# Substitutions in an antibody Fv against TT_C1581

The target is the UPF0145 protein TT_C1581 from Thermus thermophilus: MGVMEILVSTLEAVPGYRVAQVLGVVKGSTVRSKHLGKDLLAGLRTLVGGELPEYTEMLQEAREVAEARMLEEARRLGAHAVLGVRYATASVMQGAAEILVYGTAVRLEPARER

The starting antibody Fv is: VH: QVQLVQSGAEVKKPGSSVKVSCKASGYTFRTYYIHWVRQAPGQGLEWMGEILPLRDTTDYNQRFKGRVTITADESTSTAYMELSSLRSEDTAVYYCARSDYSNDESFDIWGQGTLVTVSS VL: DIVMTQTPLSLSVTPGQPASISCRSSQSLLDSDGDNDLHWYLQKPGQSPQLLIYEASNRYSGVPDRFSGSGSGTDFTLKISRVEAEDVGVYYCMQGLEDTPTFGQGTKLEIK

Predicted starting complex, target first:
Amino acid sequence: MGVMEILVSTLEAVPGYRVAQVLGVVKGSTVRSKHLGKDLLAGLRTLVGGELPEYTEMLQEAREVAEARMLEEARRLGAHAVLGVRYATASVMQGAAEILVYGTAVRLEPARER
Amino acid sequence: QVQLVQSGAEVKKPGSSVKVSCKASGYTFRTYYIHWVRQAPGQGLEWMGEILPLRDTTDYNQRFKGRVTITADESTSTAYMELSSLRSEDTAVYYCARSDYSNDESFDIWGQGTLVTVSS
Amino acid sequence: DIVMTQTPLSLSVTPGQPASISCRSSQSLLDSDGDNDLHWYLQKPGQSPQLLIYEASNRYSGVPDRFSGSGSGTDFTLKISRVEAEDVGVYYCMQGLEDTPTFGQGTKLEIK
């Protein structure tokens, strides 16, 4: 196996493959957004008809960090895929927001044939 | 385990540039900030800037006003700091340090430092 | 930029005695979460700095419990309950509230 990209899917199965081993739940989270939450609230109070691009970029960055952390866990476990992936966001106190991503790390094998 | 290893000492002439490397190991390079901090002889610490390798997101101390450029190479887990238009007052030990994305202002692991001497 | 002022700049302590270092900021370091973005580092002779305390009062992993941080707003204190020989070096406070982190000028701790 060369460079291994771990498959990430919200589905519970991968066509052509079967789950050979369930390695466990993996997750990534970050609370980057202490200033993001405050800035978001301030921006919403002054927003007129539009998206605030700088907040969008910050949220995208936080999601990417959370995803990368989940994938690191999966890689350490030797996963081929993370299935049933879910994203959750929560407003924690005082404008901070948590980004959480989780799923089931698995090893896959080709579906058996004669 | 987790460590930052910097390139060796350098002697430079005024007006030239220096590029210091900082190689990370033992952790997921792309999701931690790398900061650069310098210390002139007998002086305190001065923050120069930072990078988040995942998105090449940089931020710089305005005191350096475009003389500093921070980059990262994910394939080698190495960050770089380049300081241009060197002056004698840029003689210092240059450190790299990391911080967790969620605690981006606490520097938990530091490199060994790189002495840069600018002499005429 | 936020100015960080440390006192004293030099401290000579008998082994086993307590030590206390003060750090004052030019403006409040209390963020919107109620956390203080104030951190303490030790630079031992010939070494790079190492993190001791983050967010005013939290000991970093592996830091002995004789080190403690306290304070809020603009006034912060690092205490060493019983100074040991390996505690010699220069102590720095740093603020992380503003876009540009800034350090105090340092407090040199020596054993007498």

The site spans a target helix bearing Glu61, Glu64, Val65, Arg69 and Glu72, and a strand and loop running from Ser29 to Lys34. Binder residues carry H: for the heavy chain or L: for the light chain, and target residues have no prefix. Numbering is sequential along each chain and follows no antibody scheme.

All structures and binding outcomes here are computed, and none has been measured. Each trial alters the parent, meaning the best design so far.

## H:D100W

H:Asp100, in CDR-H3, forms a salt bridge with Arg69. Is tryptophan here a good idea or a bad one?

A bad one: predicted binding drops, and the model cannot place the binder reliably. The likely reason is that a bulky, neutral ring cannot replace the charge pairing with arginine.

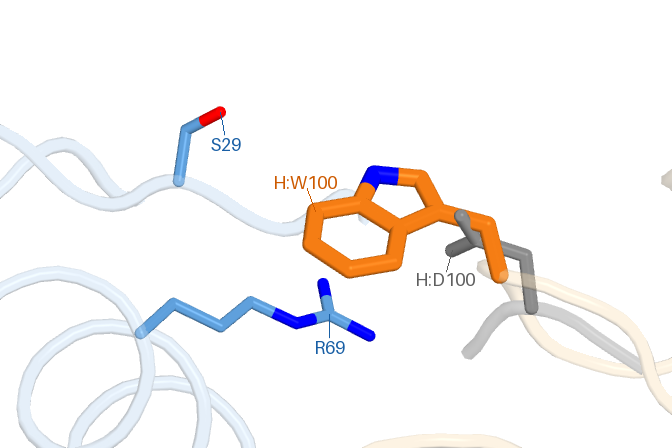
H:D100W beside Ser29 and Arg69, with the old side chain in gray, the new one in orange and target residues in blue. Dashes in these pictures mark polar contacts in a single prediction; the discussion ignores those that don't recur across predictions.

## H:T28R/H:L52V

H:Thr28 in CDR-H1 hydrogen-bonds to Glu72, and H:Leu52 in CDR-H2 rests against Glu61. Do arginine and valine, respectively, tend to improve binding or spoil it?

They are predicted to spoil it. No dependable structure emerges to show why. Valine may be too short to reach Glu61, or arginine may sit poorly near Arg69.

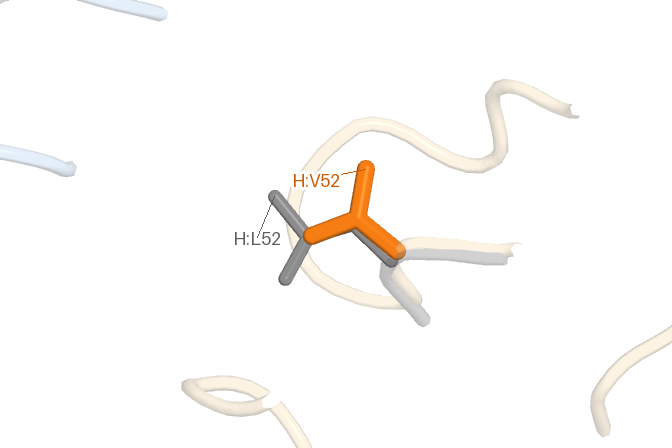
H:L52V, with the old binder laid onto the new pose and no target residue near enough to draw.

## H:S102L

H:Ser102, in CDR-H3, only grazes Thr30, Val31, Arg32 and Arg69. With leucine here, would the binder hold on more firmly?

No, less firmly, according to the prediction, and its placement becomes uncertain. A larger, oily side chain probably fits poorly among these backbone groups and positive charges.

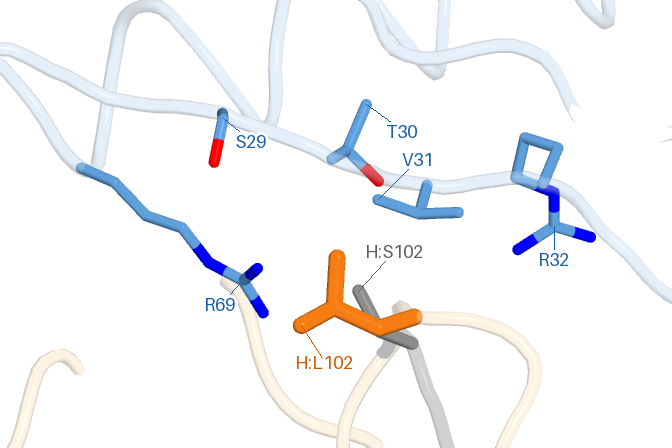
H:S102L with Ser29 through Arg32, and Arg69.

## H:S102D

Would aspartate in place of the same loosely engaged H:Ser102 hurt the binder's grip?

No, the predicted grip improves, and this design becomes the parent. H:Asp102 forms a salt bridge with Arg69 and a hydrogen bond to the Val31 backbone, while L:Asp33 gains a hydrogen bond to Ser33. A short carboxylate seems well suited to linking the target's helix and strand.

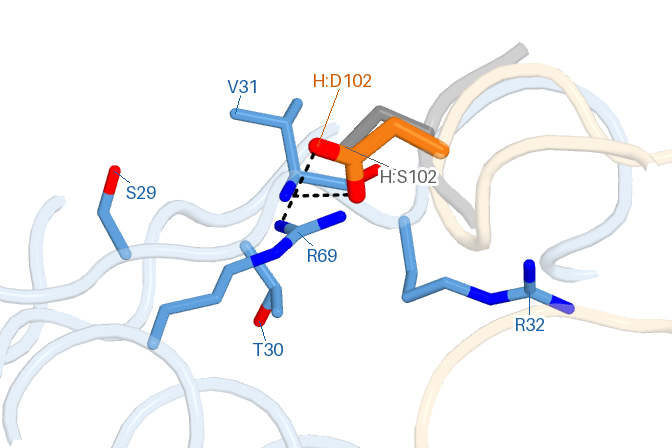
H:S102D with Ser29 through Arg32, and Arg69.

## H:L54I/H:N103D

H:Leu54 in CDR-H2 lies against Glu64 and Val65, while H:Asn103 in CDR-H3 has no lasting target contact. If isoleucine and aspartate here were the only differences from the parent, would binding stay the same?

No, computed binding falls sharply, and no trustworthy pose remains. Another acid could disturb the already acidic CDR-H3 loop, but this trial cannot separate the substitutions.

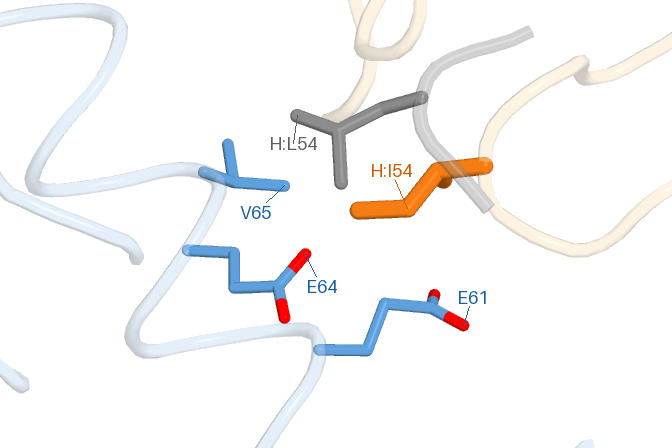
H:L54I with Glu61, Glu64 and Val65.

## H:L54I/L:D37Y

H:Leu54, against Glu64 and Val65, again becomes isoleucine. Tyrosine also replaces L:Asp37, a CDR-L1 residue salt-bridged to Lys34. Good idea or bad?

Good: predicted affinity rises, and both substitutions carry forward. H:Ile54 keeps leucine's partners, while L:Tyr37 hydrogen-bonds to Ser33 and lies against Lys34. H:Asp102 also settles onto Val31, and the L:Leu97 backbone bonds to Lys34.

Tyrosine's reach may more than repay the lost salt bridge, though its effect is not isolated. Since isoleucine is tolerated here, H:N103D looks the likelier cause of the previous drop.

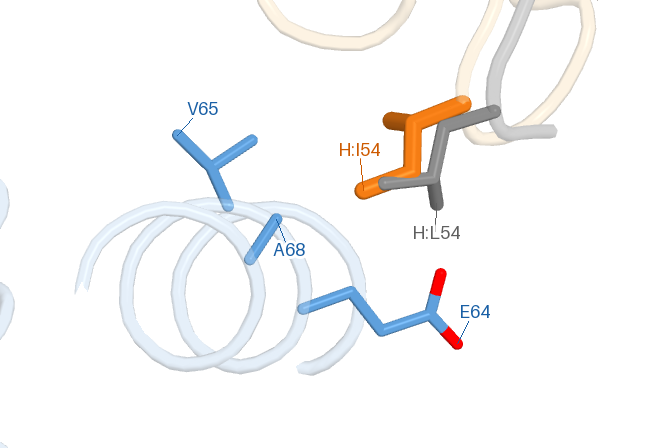
H:L54I with Glu64, Val65 and Ala68.

## H:T28L/L:L97F

H:Thr28 hydrogen-bonds to Glu72, and L:Leu97 in CDR-L3 bonds to Lys34 through its backbone. Do leucine and phenylalanine improve binding or spoil it?

Seemingly neither: predicted binding is about level, so the parent stays. H:Leu28 lies against Ala68 and Glu72, but L:Phe97 only brushes Lys34. H:Tyr33 gains contact with Arg32 and L:Ser32 with Lys38, while H:Asp102 and L:Tyr37 lose packing. The gains and losses may cancel.

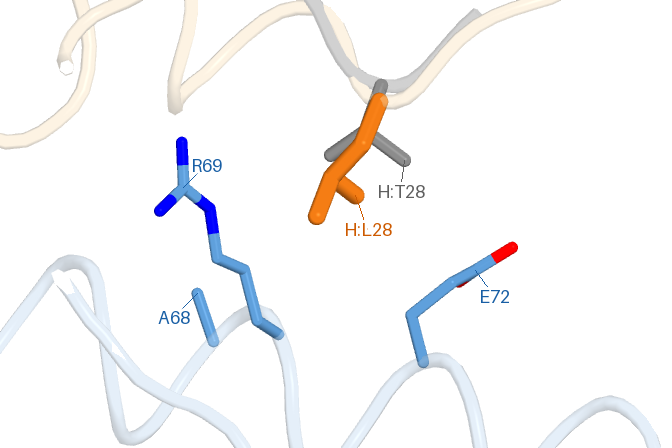
H:T28L with Ala68, Arg69 and Glu72.

## H:L52Y/L:D31Y

H:Leu52 rests on Glu61, and L:Asp31 in CDR-L1 makes no consistent target contact. With tyrosine at both, would the binder hold on more firmly?

No, it is expected to hold far less firmly. The modelled complex is too uncertain to explain this. Both pairs that replace H:Leu52 fare poorly, hinting that leucine's size fits, but each includes another substitution.

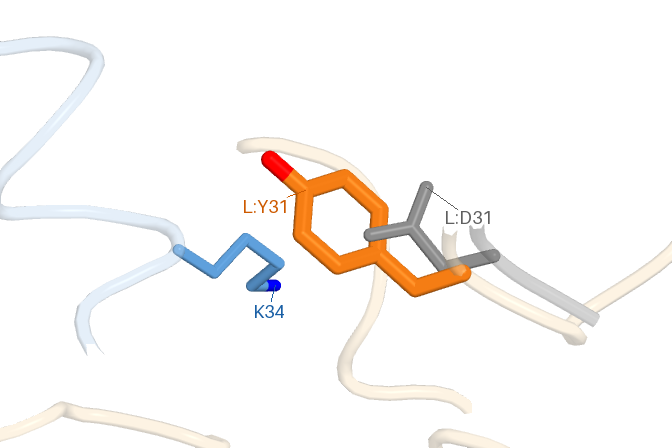
L:D31Y near Lys34, with the old binder laid onto the new pose.

## H:D102A/L:L97F

H:Asp102 touches Thr30 and Val31, bonds to the Val31 backbone and pairs with Arg69. The L:Leu97 backbone bonds to Lys34. Would alanine and phenylalanine hurt the grip?

Yes, predicted binding weakens greatly. H:Ala102 keeps only the packing against Val31. L:Phe97 meets His35 and Lys38, and L:Gly96 loses its backbone bond to Lys34. Because L:L97F also appears in a neutral pair, the missing carboxylate is the likelier cause.

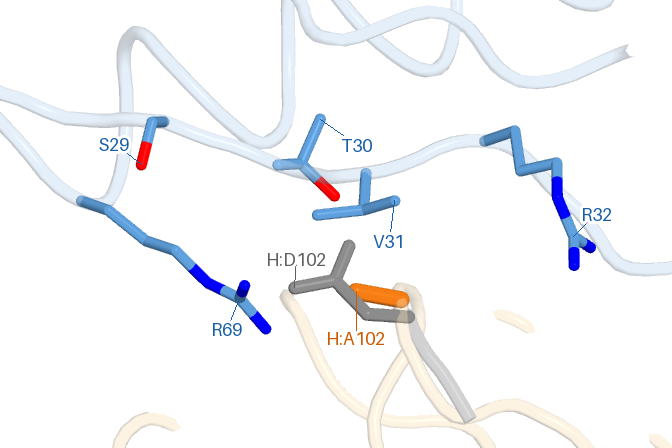
H:D102A with Ser29 through Arg32, and Arg69.

## H:Y101V/L:D33Y

H:Tyr101 in CDR-H3 nestles among Thr30, Arg32, Glu61, Ala62 and Val65, hydrogen-bonding to Arg32. L:Asp33 in CDR-L1 bonds to Ser33. With valine and tyrosine in their places, would binding stay the same?

No, computed binding decreases steeply. The binder shifts, leaving H:Val101 against Ser33 and Val65, while L:Tyr33 reaches residues including Arg32, Gly37 and Lys38. H:Asp102 loses its hold on the strand. Valine probably cannot fill the ring's space, though the new tyrosine may also drive the shift.

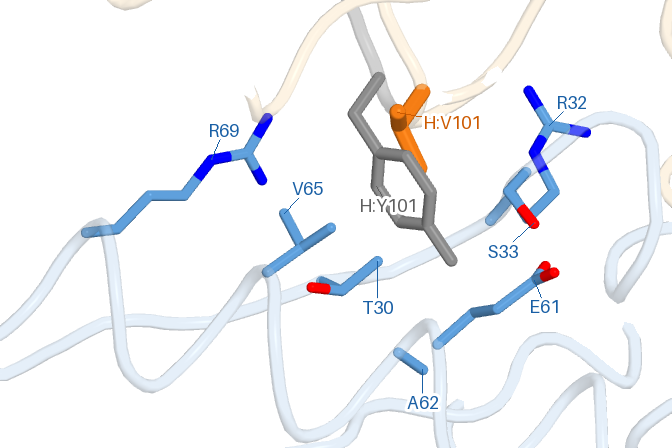
H:Y101V with Thr30, Arg32, Ser33, Glu61, Ala62, Val65 and Arg69.

## H:Y101E/L:D33T

H:Tyr101 spans strand and helix, and L:Asp33 bonds to Ser33. Are glutamate and threonine here a good idea or a bad one?

Bad: predicted binding drops a long way, with no convincing placement. Glutamate removes the ring and may be repelled by Glu61, although the light-chain substitution could contribute.

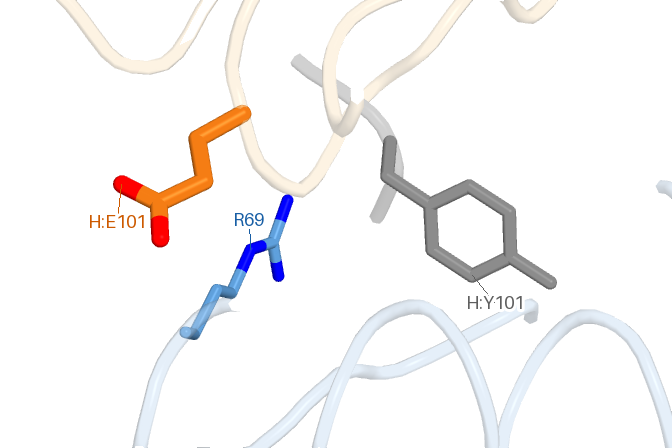
H:Y101E near Arg69, with the old binder laid onto the new pose.

## H:T28L/H:E105D

H:Thr28 bonds to Glu72, and H:Glu105 in CDR-H3 scarcely meets Lys34. Do leucine and aspartate tend to improve binding or spoil it?

They improve it in the prediction, and both enter the parent. H:Leu28 covers Ala68 and Glu72, and H:Asp105 forms a salt bridge with Lys34, although the L:Leu97 backbone lets go of that lysine. The shorter acid may position its charge better. H:T28L's earlier appearance in a neutral pair points toward the aspartate, but neither is tested alone.

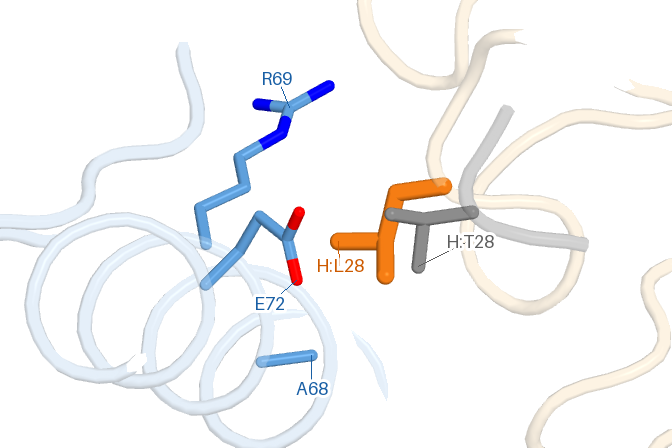
H:T28L with Ala68, Arg69 and Glu72.

## H:Y101M

In this parent, H:Tyr101 lies between strand and helix, bonding to Glu61 through its side chain and Arg32 through its backbone. Would methionine hold the target more firmly?

No, the modelled hold is weaker. H:Met101 touches the same residues but lacks those hydrogen bonds, and new CDR-H2 contacts with Glu57 and Gln60 do not compensate. Flexible, nonpolar bulk apparently cannot match a rigid ring with a hydroxyl.

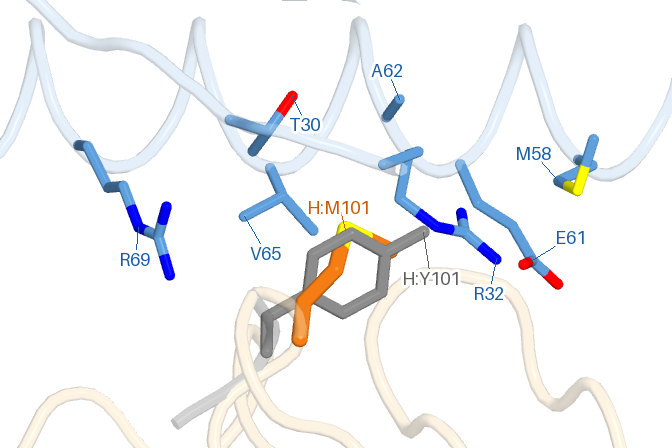
H:Y101M with Thr30, Arg32, Met58, Glu61, Ala62, Val65 and Arg69.

## H:Y101D

Would swapping the same H:Tyr101, set against Thr30, Arg32 and the helix, for aspartate hurt the grip?

Yes, predicted binding is much weaker. H:Asp101 contacts only Ser33, H:Ile54 leaves Val65, and H:Thr57 loses its bond to Glu61. A small acid likely leaves the space unfilled and is a poor neighbor for Glu61.

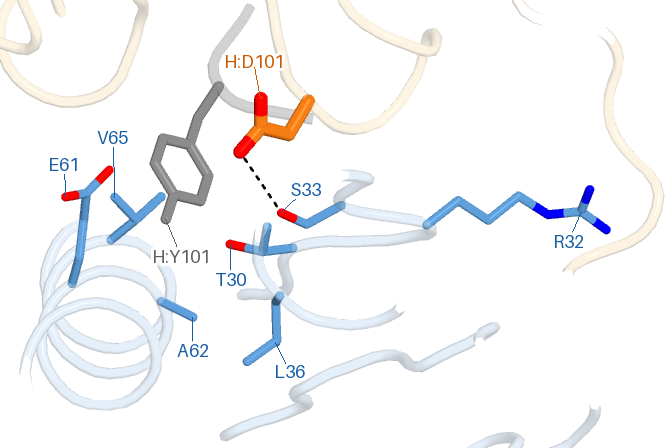
H:Y101D with Thr30, Arg32, Ser33, Leu36, Glu61, Ala62 and Val65.

## What does this target want from a binder?

The best design carries H:T28L/H:L54I/H:S102D/H:E105D/L:D37Y. It is predicted to bind far better than the start, with moderate confidence in its modelled interface.

Its sequence is: VH: QVQLVQSGAEVKKPGSSVKVSCKASGYLFRTYYIHWVRQAPGQGLEWMGEILPIRDTTDYNQRFKGRVTITADESTSTAYMELSSLRSEDTAVYYCARSDYDNDDSFDIWGQGTLVTVSS VL: DIVMTQTPLSLSVTPGQPASISCRSSQSLLDSDGDNYLHWYLQKPGQSPQLLIYEASNRYSGVPDRFSGSGSGTDFTLKISRVEAEDVGVYYCMQGLEDTPTFGQGTKLEIK

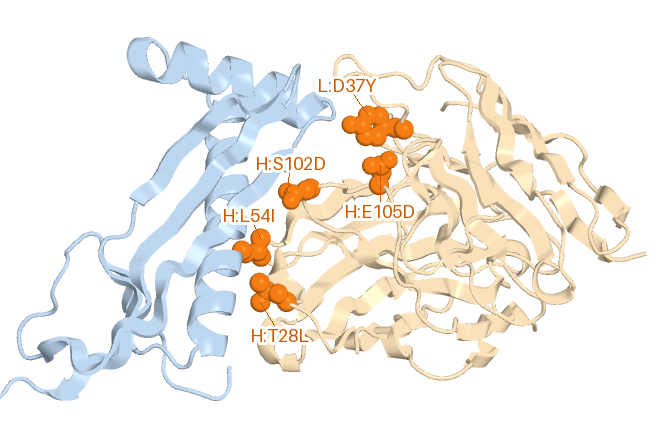
The final complex, with the target in pale blue, the binder in pale orange and side chains that differ from the start as orange spheres.

The predictions favor a CDR-H3 with a tyrosine flanked by short acids. H:Tyr101 fills the space between strand and helix, while H:Asp100 and H:Asp102 pair with Arg69. H:Asp104 pairs with Arg32 and Lys34, and H:Asp105 also meets Lys34.

Along the helix, the favored design places the aliphatic H:Leu28, H:Leu52 and H:Ile54, with H:Arg55 pairing with Glu64. At the loop, L:Asp33 and L:Tyr37 offer hydrogen bonds to Ser33. These preferences are less certain, since the positions change only in pairs or not at all.

The predictions argue against smaller or acidic replacements for H:Tyr101, and against nonpolar side chains in place of H:Asp100 or H:Asp102. Added negative charge seems useful where it meets a positive partner, and is doubtful at H:Asn103, which has no steady partner on the target.